# Side-chain swaps in a minibinder against an Lrp/AsnC family regulator

Our target was the Lrp/AsnC family transcriptional regulator from Sphingomonadales (regulator for asnA, asnC and gidA), possibly a single domain of it.

Target sequence: MTAEAYQFDALDRQIVALLKQDGRITNQEIGVQVGATRAMVGARVQRMTECGALRIVAAADFSAYDYNLLIALGIKVTGRSAHDVAAELARLPEMFAVHTVTGAHQIEALVAVHEFGELAKTVMPALLKIEGLGEIDVAIATDIMTYNFDVGISR

Starting binder sequence: FHAHFFFSLELNKDAGLKEADVFDGLDTMKKVLDLILDFKKKNDPALFDDIKAKADKLVDELNKKYEKTKTVKLTFEASLTIPN

In silico complex, binder last:
Amino acid sequence: MTAEAYQFDALDRQIVALLKQDGRITNQEIGVQVGATRAMVGARVQRMTECGALRIVAAADFSAYDYNLLIALGIKVTGRSAHDVAAELARLPEMFAVHTVTGAHQIEALVAVHEFGELAKTVMPALLKIEGLGEIDVAIATDIMTYNFDVGISR
Amino acid sequence: FHAHFFFSLELNKDAGLKEADVFDGLDTMKKVLDLILDFKKKNDPALFDDIKAKADKLVDELNKKYEKTKTVKLTFEASLTIPN
């Protein structure tokens, strides 16, 4: 079965609609809403995804991945291209987002870590090896009100 | 009531920042964060002054330690608003 040949039935369409509304919705929650078991929903999502009829774009659920802290970095760059420094920063695996910006800092970044110690023992030592960093502002998110990403059908 | 907290750690690599300075700054920041999260969990405005005083002391101690090198600075502000 290919993406071009896949035929959505009524259950498939209900599942896709819920995923579009909330990309973090679980198969169990979908099942409650559509009157299907978690296993039935999971099998349908897997079938649609494997044949290419459904593409789930990245969704950030920090609690589901045991990320407990989101950190905002503001970085001033000296003596180097902000683009080149940002590219080096983006290679660090803990970097969730890296942007060059027009404000007081040349780079803004978001870092996601599983625990606070990871920031001090892993992220900051690696970050400090990058040449061209001046001032680094560190702020910690005290609440994450929302991060939403859409689910799209590949057709 | 509404409690507002601001805190931000400034690290200055141009001032000769050392790895030990980073650990000190982050350790203090974690302690302040833990105080704020504990206050939010308890959700009792009567605890505000005690939490703020503890956080202010931690911040003042860090900033005094680095007042000459200026490699680390932690800014902390807190306010409590009680609606009419």
């Amino acid at each position: 079965m290919t993406a071009e040949a896949y035929q959505f039935d009524a259950l498939d369409r209900q599942i896709v609609a819920l995923l579009k509304q909330d990309g973090r919705i679980t198969n169990q929650e979908i099942g409650v809403q559509v009157g299907a078991t978690r296993a039935m929903v999971g099998a349908r999502v897997q079938r649609m995804t494997e044949c290419g009829a459904l593409r789930i774009v990245a969704a950030a659920d920090f609690s589901a991945y045991d990320y407990n802290l989101l950190i905002a970095l503001g970085i001033k760059v000296t003596g180097r291209s902000a683009h080149d420094v940002a590219a080096e920063l983006a290679r660090l695996p803990e970097m969730f987002a890296v942007h060059t910006v027009t404000g007081a800092h040349q780079i803004e970044a978001l870092v996601a870590v599983h625990e606070f110690g990871e920031l001090a023992k892993t992220v900051m030592p690696a970050l400090l090896k990058i040449e061209g960093l001046g001032e680094i502002d560190v702020a910690i998110a005290t609440d994450i009100m929302t991060y939403n990403f859409d689910v799209g059908i590949s057709r | 009531f509404h409690a507002h907290f601001f805190f931000s750690l400034e690290l200055n690599k141009d001032a000769g920042l050392k790895e030990a300075d980073v650990f000190d700054g982050l350790d203090t920041m974690k302690k302040v964060l833990d105080l704020i999260l504990d206050f939010k969990k308890k959700n009792d405005p009567a605890l505000f002054d005690d939490i703020k005083a503890k956080a202010d002391k931690l911040v003042d101690e860090l900033n005094k330690k680095y007042e000459k090198t200026k490699t680390v600075k932690l800014t902390f502000e807190a306010s409590l608003t009680i609606p009419n």

Every structure and every effect on binding described here came from computation, and none was measured in an experiment.

## Leu33→Tyr

We began in the binder's first helix, where Leu33 rested against the target's Ile140. Carrying Leu33→Tyr, the design was probably a stronger binder than the start, and it became the parent, the best design so far and the base for further swaps.

The tyrosine kept Ile140 and also reached the target's Leu69. Its longer, aromatic side chain likely covered hydrophobic surface that leucine had left open.

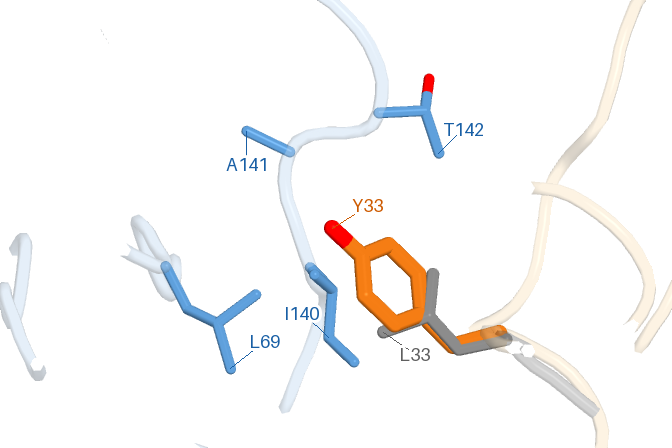
Leu33→Tyr, with the old side chain in gray, the new one in orange, and target residues Leu69, Ile140, Ala141 and Thr142 in blue. The close-ups each come from a single predicted structure, whose polar contacts are dashed; the text follows the consensus of the predictions, so the two can differ.

## Leu17→Met

Leu17, in a binder loop, leaned on the target's Leu128. By prediction, Leu17→Met left the binder holding the target about as tightly, so the parent stayed.

Methionine made the same contact, and one greasy side chain apparently stood in for another. Elsewhere, the salt bridge from binder Lys40 to target Asp143 disappeared at no evident net cost.

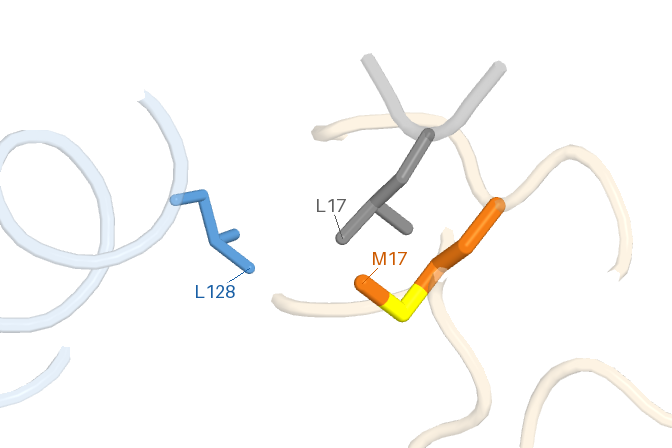
Leu17→Met beside the target's Leu128.

## Leu9→Trp

On the binder's first strand, Leu9 shared a backbone hydrogen bond with the target's Val138. Leu9→Trp was evaluated for its effect on binding, and the computed call was unfavorable.

Tryptophan kept that bond and added packing against target Met124 and Val138, but binder Phe7 came off target Ile140, and binder Met29 off target Ala139. The big ring may have made room for itself at its neighbours' expense.

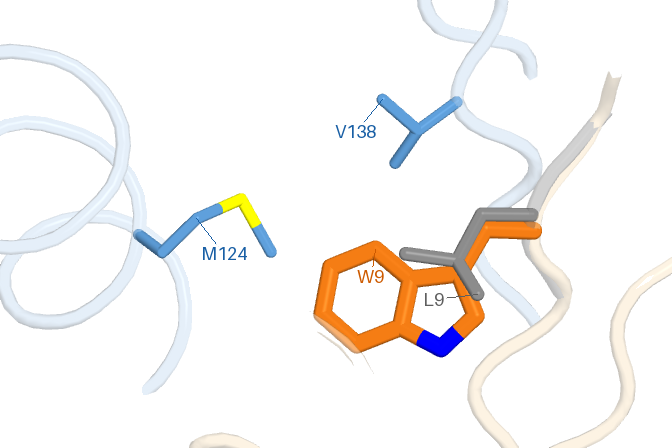
Leu9→Trp with the target's Met124 and Val138.

## Leu17→Glu

Back in the loop, the binder leucine that touched target Leu128 was exchanged for an acid. The computation for Leu17→Glu gave weaker binding.

Glutamate hardly reached Leu128, and binder Phe23 and Leu26 lost their respective contacts with target Ala120 and Leu119. Since methionine had been tolerated, the likely trouble was a charge facing a hydrophobic partner.

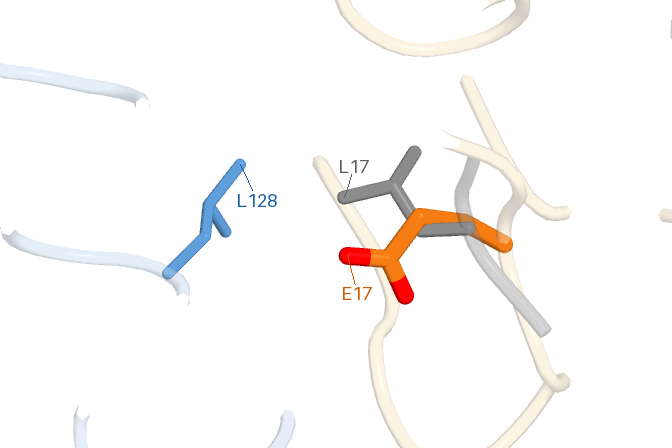
Leu17→Glu beside the target's Leu128.

## Leu9→Phe

Binder Leu9, paired through its backbone with target Val138, next became phenylalanine. The Leu9→Phe variant was one to drop, predicted to bind worse than the parent.

The backbone bond survived, the ring lay against Val138, and binder Leu11 gained packing on target Ile136. Those contacts did not explain the loss, although the results for both aromatics suggested that this position had little room for a ring.

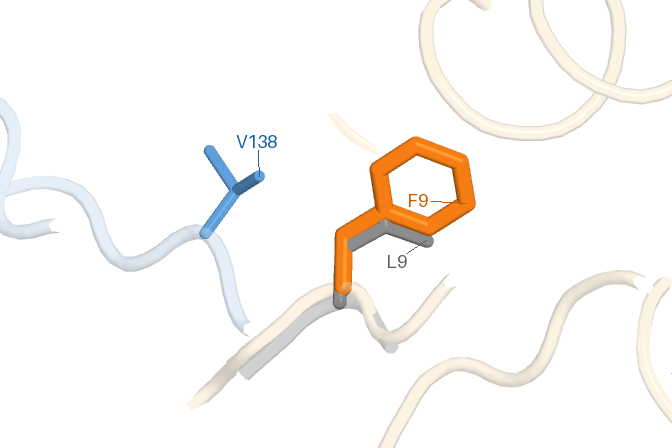
Leu9→Phe beside the target's Val138.

## Ser8→Tyr

Next door on the binder strand, Ser8 only grazed the target's Asp137 and Val138. The Ser8→Tyr form was predicted to grip the target about as tightly as the parent, and it was not kept.

Tyrosine settled against Asp137. Laying a ring on a charged side chain presumably offered little hydrophobic reward.

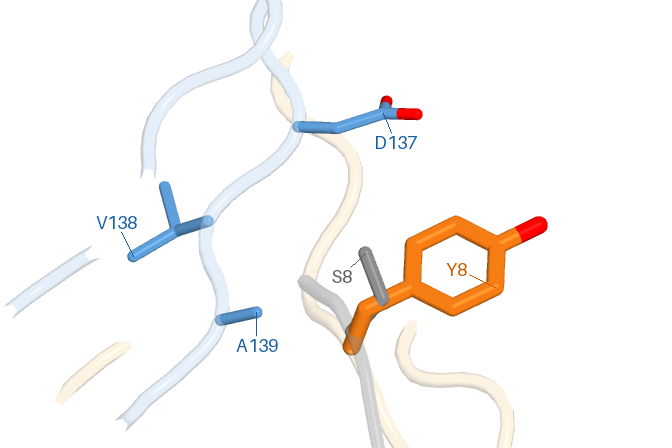
Ser8→Tyr with the target's Asp137, Val138 and Ala139.

## Tyr33→Ala

The parent's Tyr33 spanned the target's Leu69 and Ile140. Carrying Tyr33→Ala, the design was probably a weaker binder than the parent.

Alanine lost both partners and merely brushed target Thr142. Together with the earlier move from leucine to tyrosine, this suggested that position 33 contributed by reaching across the hydrophobic patch.

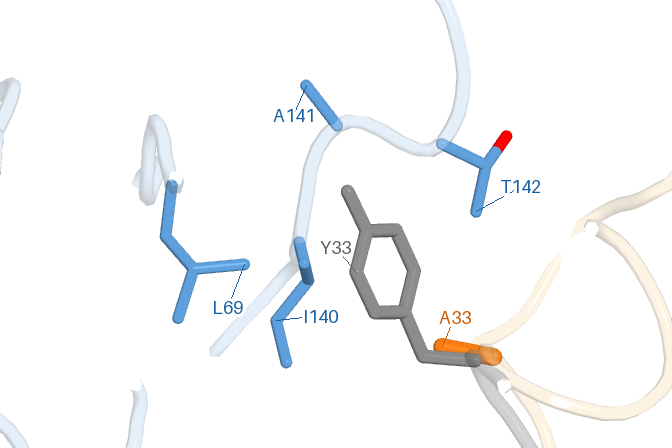
Tyr33→Ala with the target's Leu69, Ile140, Ala141 and Thr142.

## Leu11→Phe/Lys30→Ile/Lys40→Ser

Here three binder residues changed together. Leu11 had a backbone bond to target Ile136, Lys30 lay against target Phe116, and Lys40 formed the salt bridge with target Asp143. Probably, Leu11→Phe/Lys30→Ile/Lys40→Ser left the binder holding the target less tightly.

Phe11 kept the backbone bond and added target Met124 and Val138, while Ile30 stayed on Phe116. Ser40 made no lasting contact, and binder Met29 and Tyr33 lost target Ala139 and Leu69, respectively. Crowding at the strand or the missing charge pair could have contributed, but no single swap could be blamed.

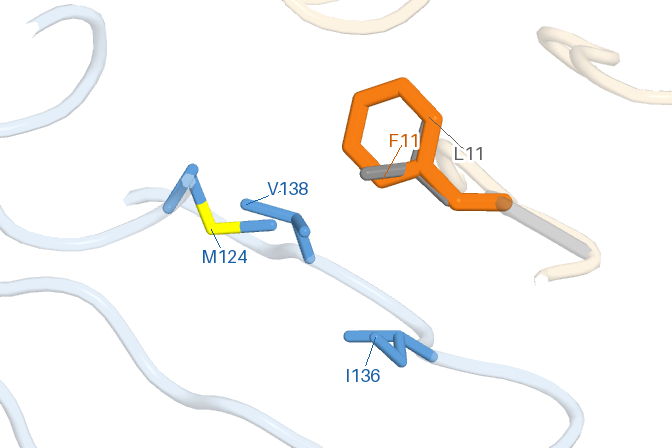
Leu11→Phe with the target's Met124, Ile136 and Val138.

## Glu10→Asn

Glu10, on the binder's first strand, held its negative charge close to the target's Glu135 and Asp137. When Glu10→Asn was evaluated for binding, the predicted effect was favorable, and this variant became the parent.

Asparagine hydrogen-bonded to both acids, and binder Asn12 came to rest on Glu135. The likely lesson was that a neutral amide could both relieve the repulsion and donate hydrogen bonds to the very groups that had caused it.

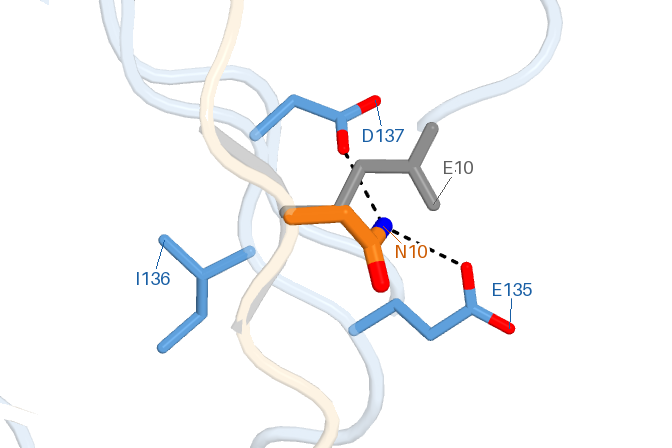
Glu10→Asn with the target's Glu135, Ile136 and Asp137.

## Phe7→Tyr/Leu11→Met/Tyr33→Ile

In this parent, Phe7 touched target Ile140, Leu11 paired with the backbone of target Ile136, and Tyr33 covered target Leu69 and Ile140. The computed result for Phe7→Tyr/Leu11→Met/Tyr33→Ile was weaker binding.

Tyr7 packed against Ile140 and target Thr142 and hydrogen-bonded to the Ile140 backbone. Met11 kept its pairing and reached target Met124. Ile33 touched Ile140 and Thr142 but no longer Leu69. That loss fitted the earlier results at position 33, though the other swaps may have mattered too.

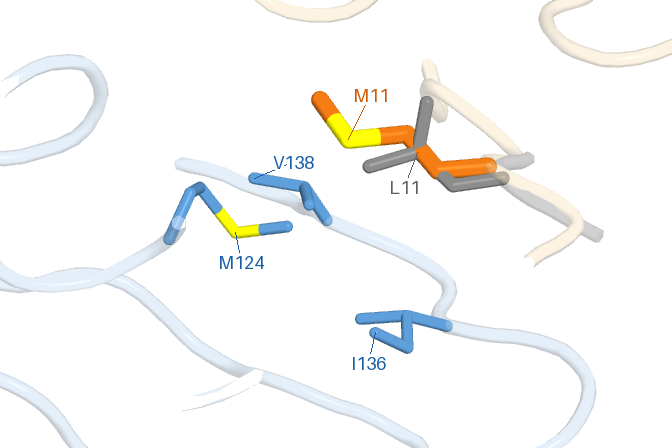
Leu11→Met with the target's Met124, Ile136 and Val138.

## Thr71→Ser

Thr71 sat in a binder loop without any persistent contact with the target. The Thr71→Ser variant brought no real gain or loss in predicted binding, and the parent stayed.

Serine did not engage the target either, so the missing methyl group probably had nothing to do at the interface.

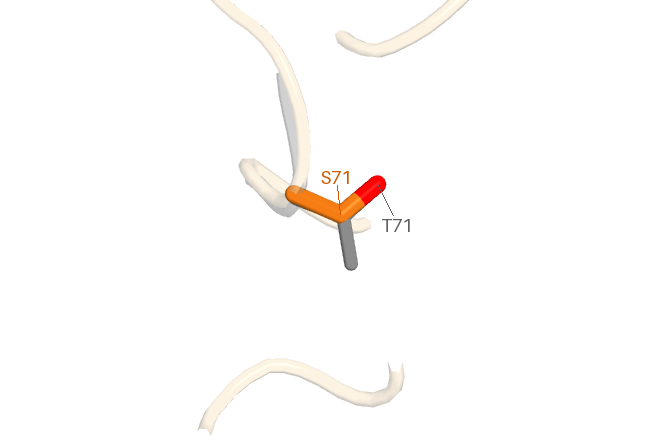
Thr71→Ser, with no target residue near enough to be drawn.

## Phe7→Leu/Lys13→Pro/Leu37→Gln

Binder Phe7 lay on target Ile140, while Leu37, in the binder's first helix, had no steady partner. The binder's loop residue Lys13 packed against target Leu128 and Leu133, hydrogen-bonded to the target backbone at Leu128 and Ile130, and paired its own backbone with target Gly134. The Phe7→Leu/Lys13→Pro/Leu37→Gln form was predicted to grip the target more tightly, and it became the parent.

Leu7 only skimmed target Val138 and Ala139, and Pro13 traded the lysine's whole network for packing on Gly134. Gln37, however, lay against target Thr142 and hydrogen-bonded to its backbone. That new bond may have helped, or proline may have stiffened the loop in a useful shape. The contacts alone did not account for the gain, which belonged to the set.

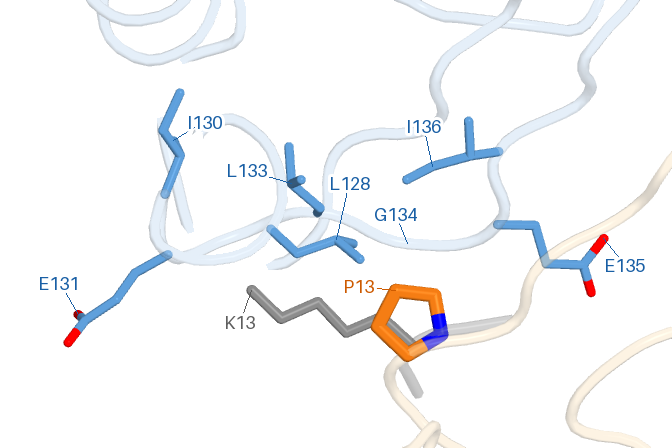
Lys13→Pro with target residues including Leu128, Ile130, Leu133 and Gly134.

## Leu26→Pro

Leu26, within the binder's first helix, nestled against the target's Phe116, Leu119 and Ala120. Carrying Leu26→Pro, the design was predicted to be a far weaker binder than the parent.

Proline touched the same residues, but contacts shifted elsewhere. Some appeared along the binder strand, while binder Leu17 left target Leu128 and binder Lys40 lost its bridge to target Asp143. Proline lacks the amide hydrogen that a helix needs, so it probably distorted the helix that carried much of the interface.

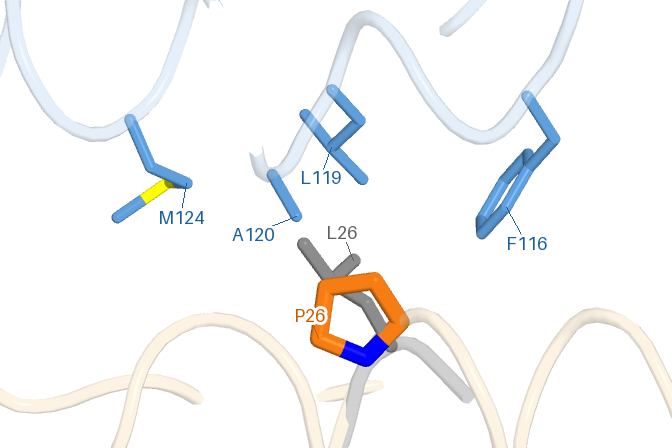
Leu26→Pro with the target's Phe116, Leu119, Ala120 and Met124.

## Lys70→Gly

Lys70, another binder loop residue, had no lasting hold on the target. Probably, Lys70→Gly left binding about as tight as before, and the swap was not carried forward.

Glycine found no partner either. As with neighbouring position 71, the site seemed too removed from the interface to matter.

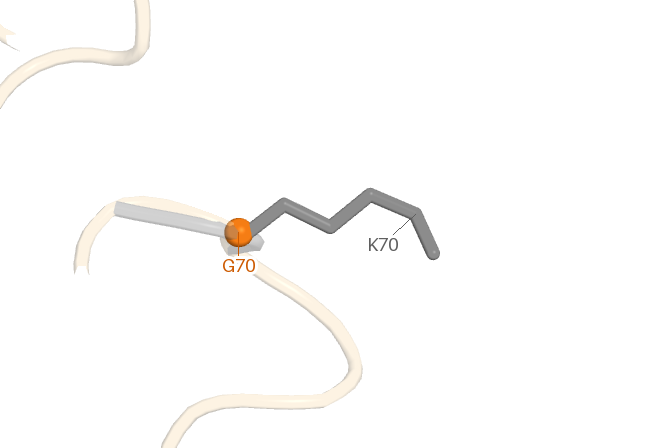
Lys70→Gly, with no target residue close enough to be shown.

## Asp14→Lys/Lys30→Glu/Gln37→Leu

The binder's loop residue Asp14 lightly touched target Thr78, Leu133 and Gly134. In its helix, Lys30 rested on target Phe116 and Gln37 bonded to target Thr142. Asp14→Lys/Lys30→Glu/Gln37→Leu was evaluated for binding, and the computed call was neutral, leaving the parent in place.

Lys14 hydrogen-bonded to Thr78, and Glu30 stayed on Phe116, now joined by binder Met29. Leu37 gave up the bond to Thr142. Gains and losses may have cancelled, or each may simply have been small.

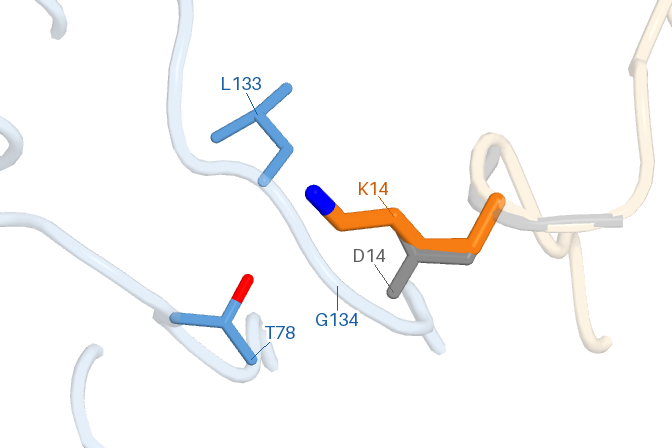
Asp14→Lys with the target's Thr78, Leu133 and Gly134.

## Val22→Phe/Lys30→Ile/Gln37→Thr

These swaps all fell in the binder's first helix, where Val22 touched target Met124, Lys30 touched target Phe116, and Gln37 bonded to target Thr142. For Val22→Phe/Lys30→Ile/Gln37→Thr, the computation gave much weaker binding.

Phe22 spread over target Ala120, Met124, Pro125 and Leu128, Ile30 kept Phe116, and Thr37 fell out of contact. Binder Leu26 lost Phe116 as binder Tyr33 gained it, and binder Pro13 left target Gly134. The large ring may have wedged the helix out of position, but the two β-branched newcomers, a shape that helices tend to disfavor, could have shared the blame.

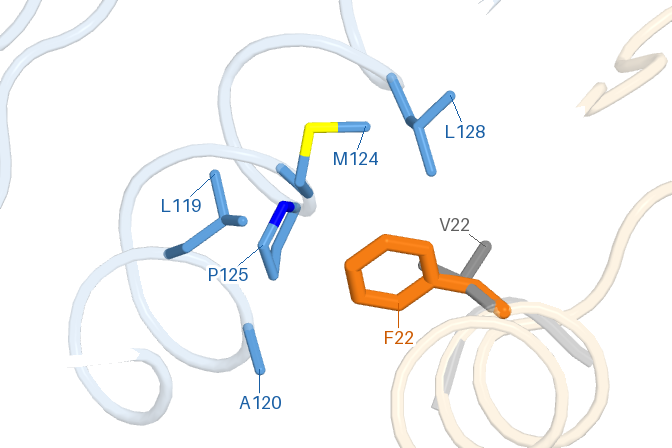
Val22→Phe with the target's Leu119, Ala120, Met124, Pro125 and Leu128.

## The swaps taken together

The best design overall carried Phe7→Leu/Glu10→Asn/Lys13→Pro/Leu33→Tyr/Leu37→Gln. It was predicted to bind far better than the start, and its interface was modelled with confidence.

Final binder sequence: FHAHFFLSLNLNPDAGLKEADVFDGLDTMKKVYDLIQDFKKKNDPALFDDIKAKADKLVDELNKKYEKTKTVKLTFEASLTIPN

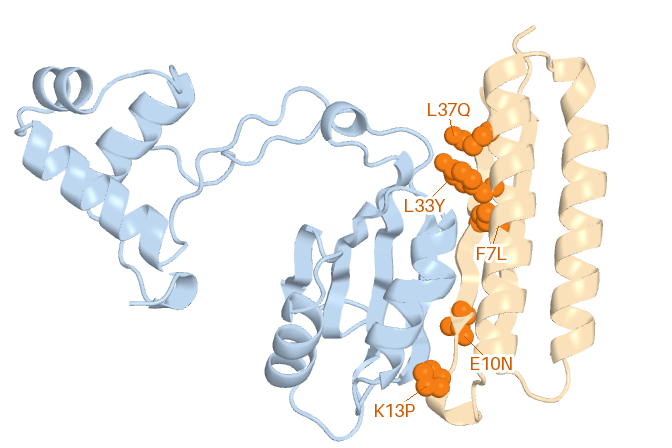
The whole final complex, with the target in pale blue, the binder in pale orange, and side chains that differ from the start as orange spheres.

So what did this target want? Along the binder strand, the predictions favored backbone pairing from positions 9 and 11 to target Val138 and Ile136. Leucine outranked aromatics at 9, and it also remained at 11, where replacements came only in combinations. Between them, position 10 did better with a neutral hydrogen-bond donor facing target Glu135 and Asp137.

On the binder helix, the predictions favored tyrosine at 33, long enough to span target Leu69 and Ile140, and a helix-compatible leucine at 26 against target Phe116, Leu119 and Ala120. Binder Val22, Phe23 and Met29 completed that hydrophobic face, and loop position 17 needed a nonpolar side chain for target Leu128. Binder Gln37 and Lys40 offered polar partners to target Thr142 and Asp143, though neither was shown to be essential, and binder Leu7, Pro13 and Gln37 were supported only as a group.

The things to avoid were an acid beside the target's acids, a charge against its Leu128, proline inside the binder helix, and bulky rings that gained contacts of their own while their neighbours lost theirs.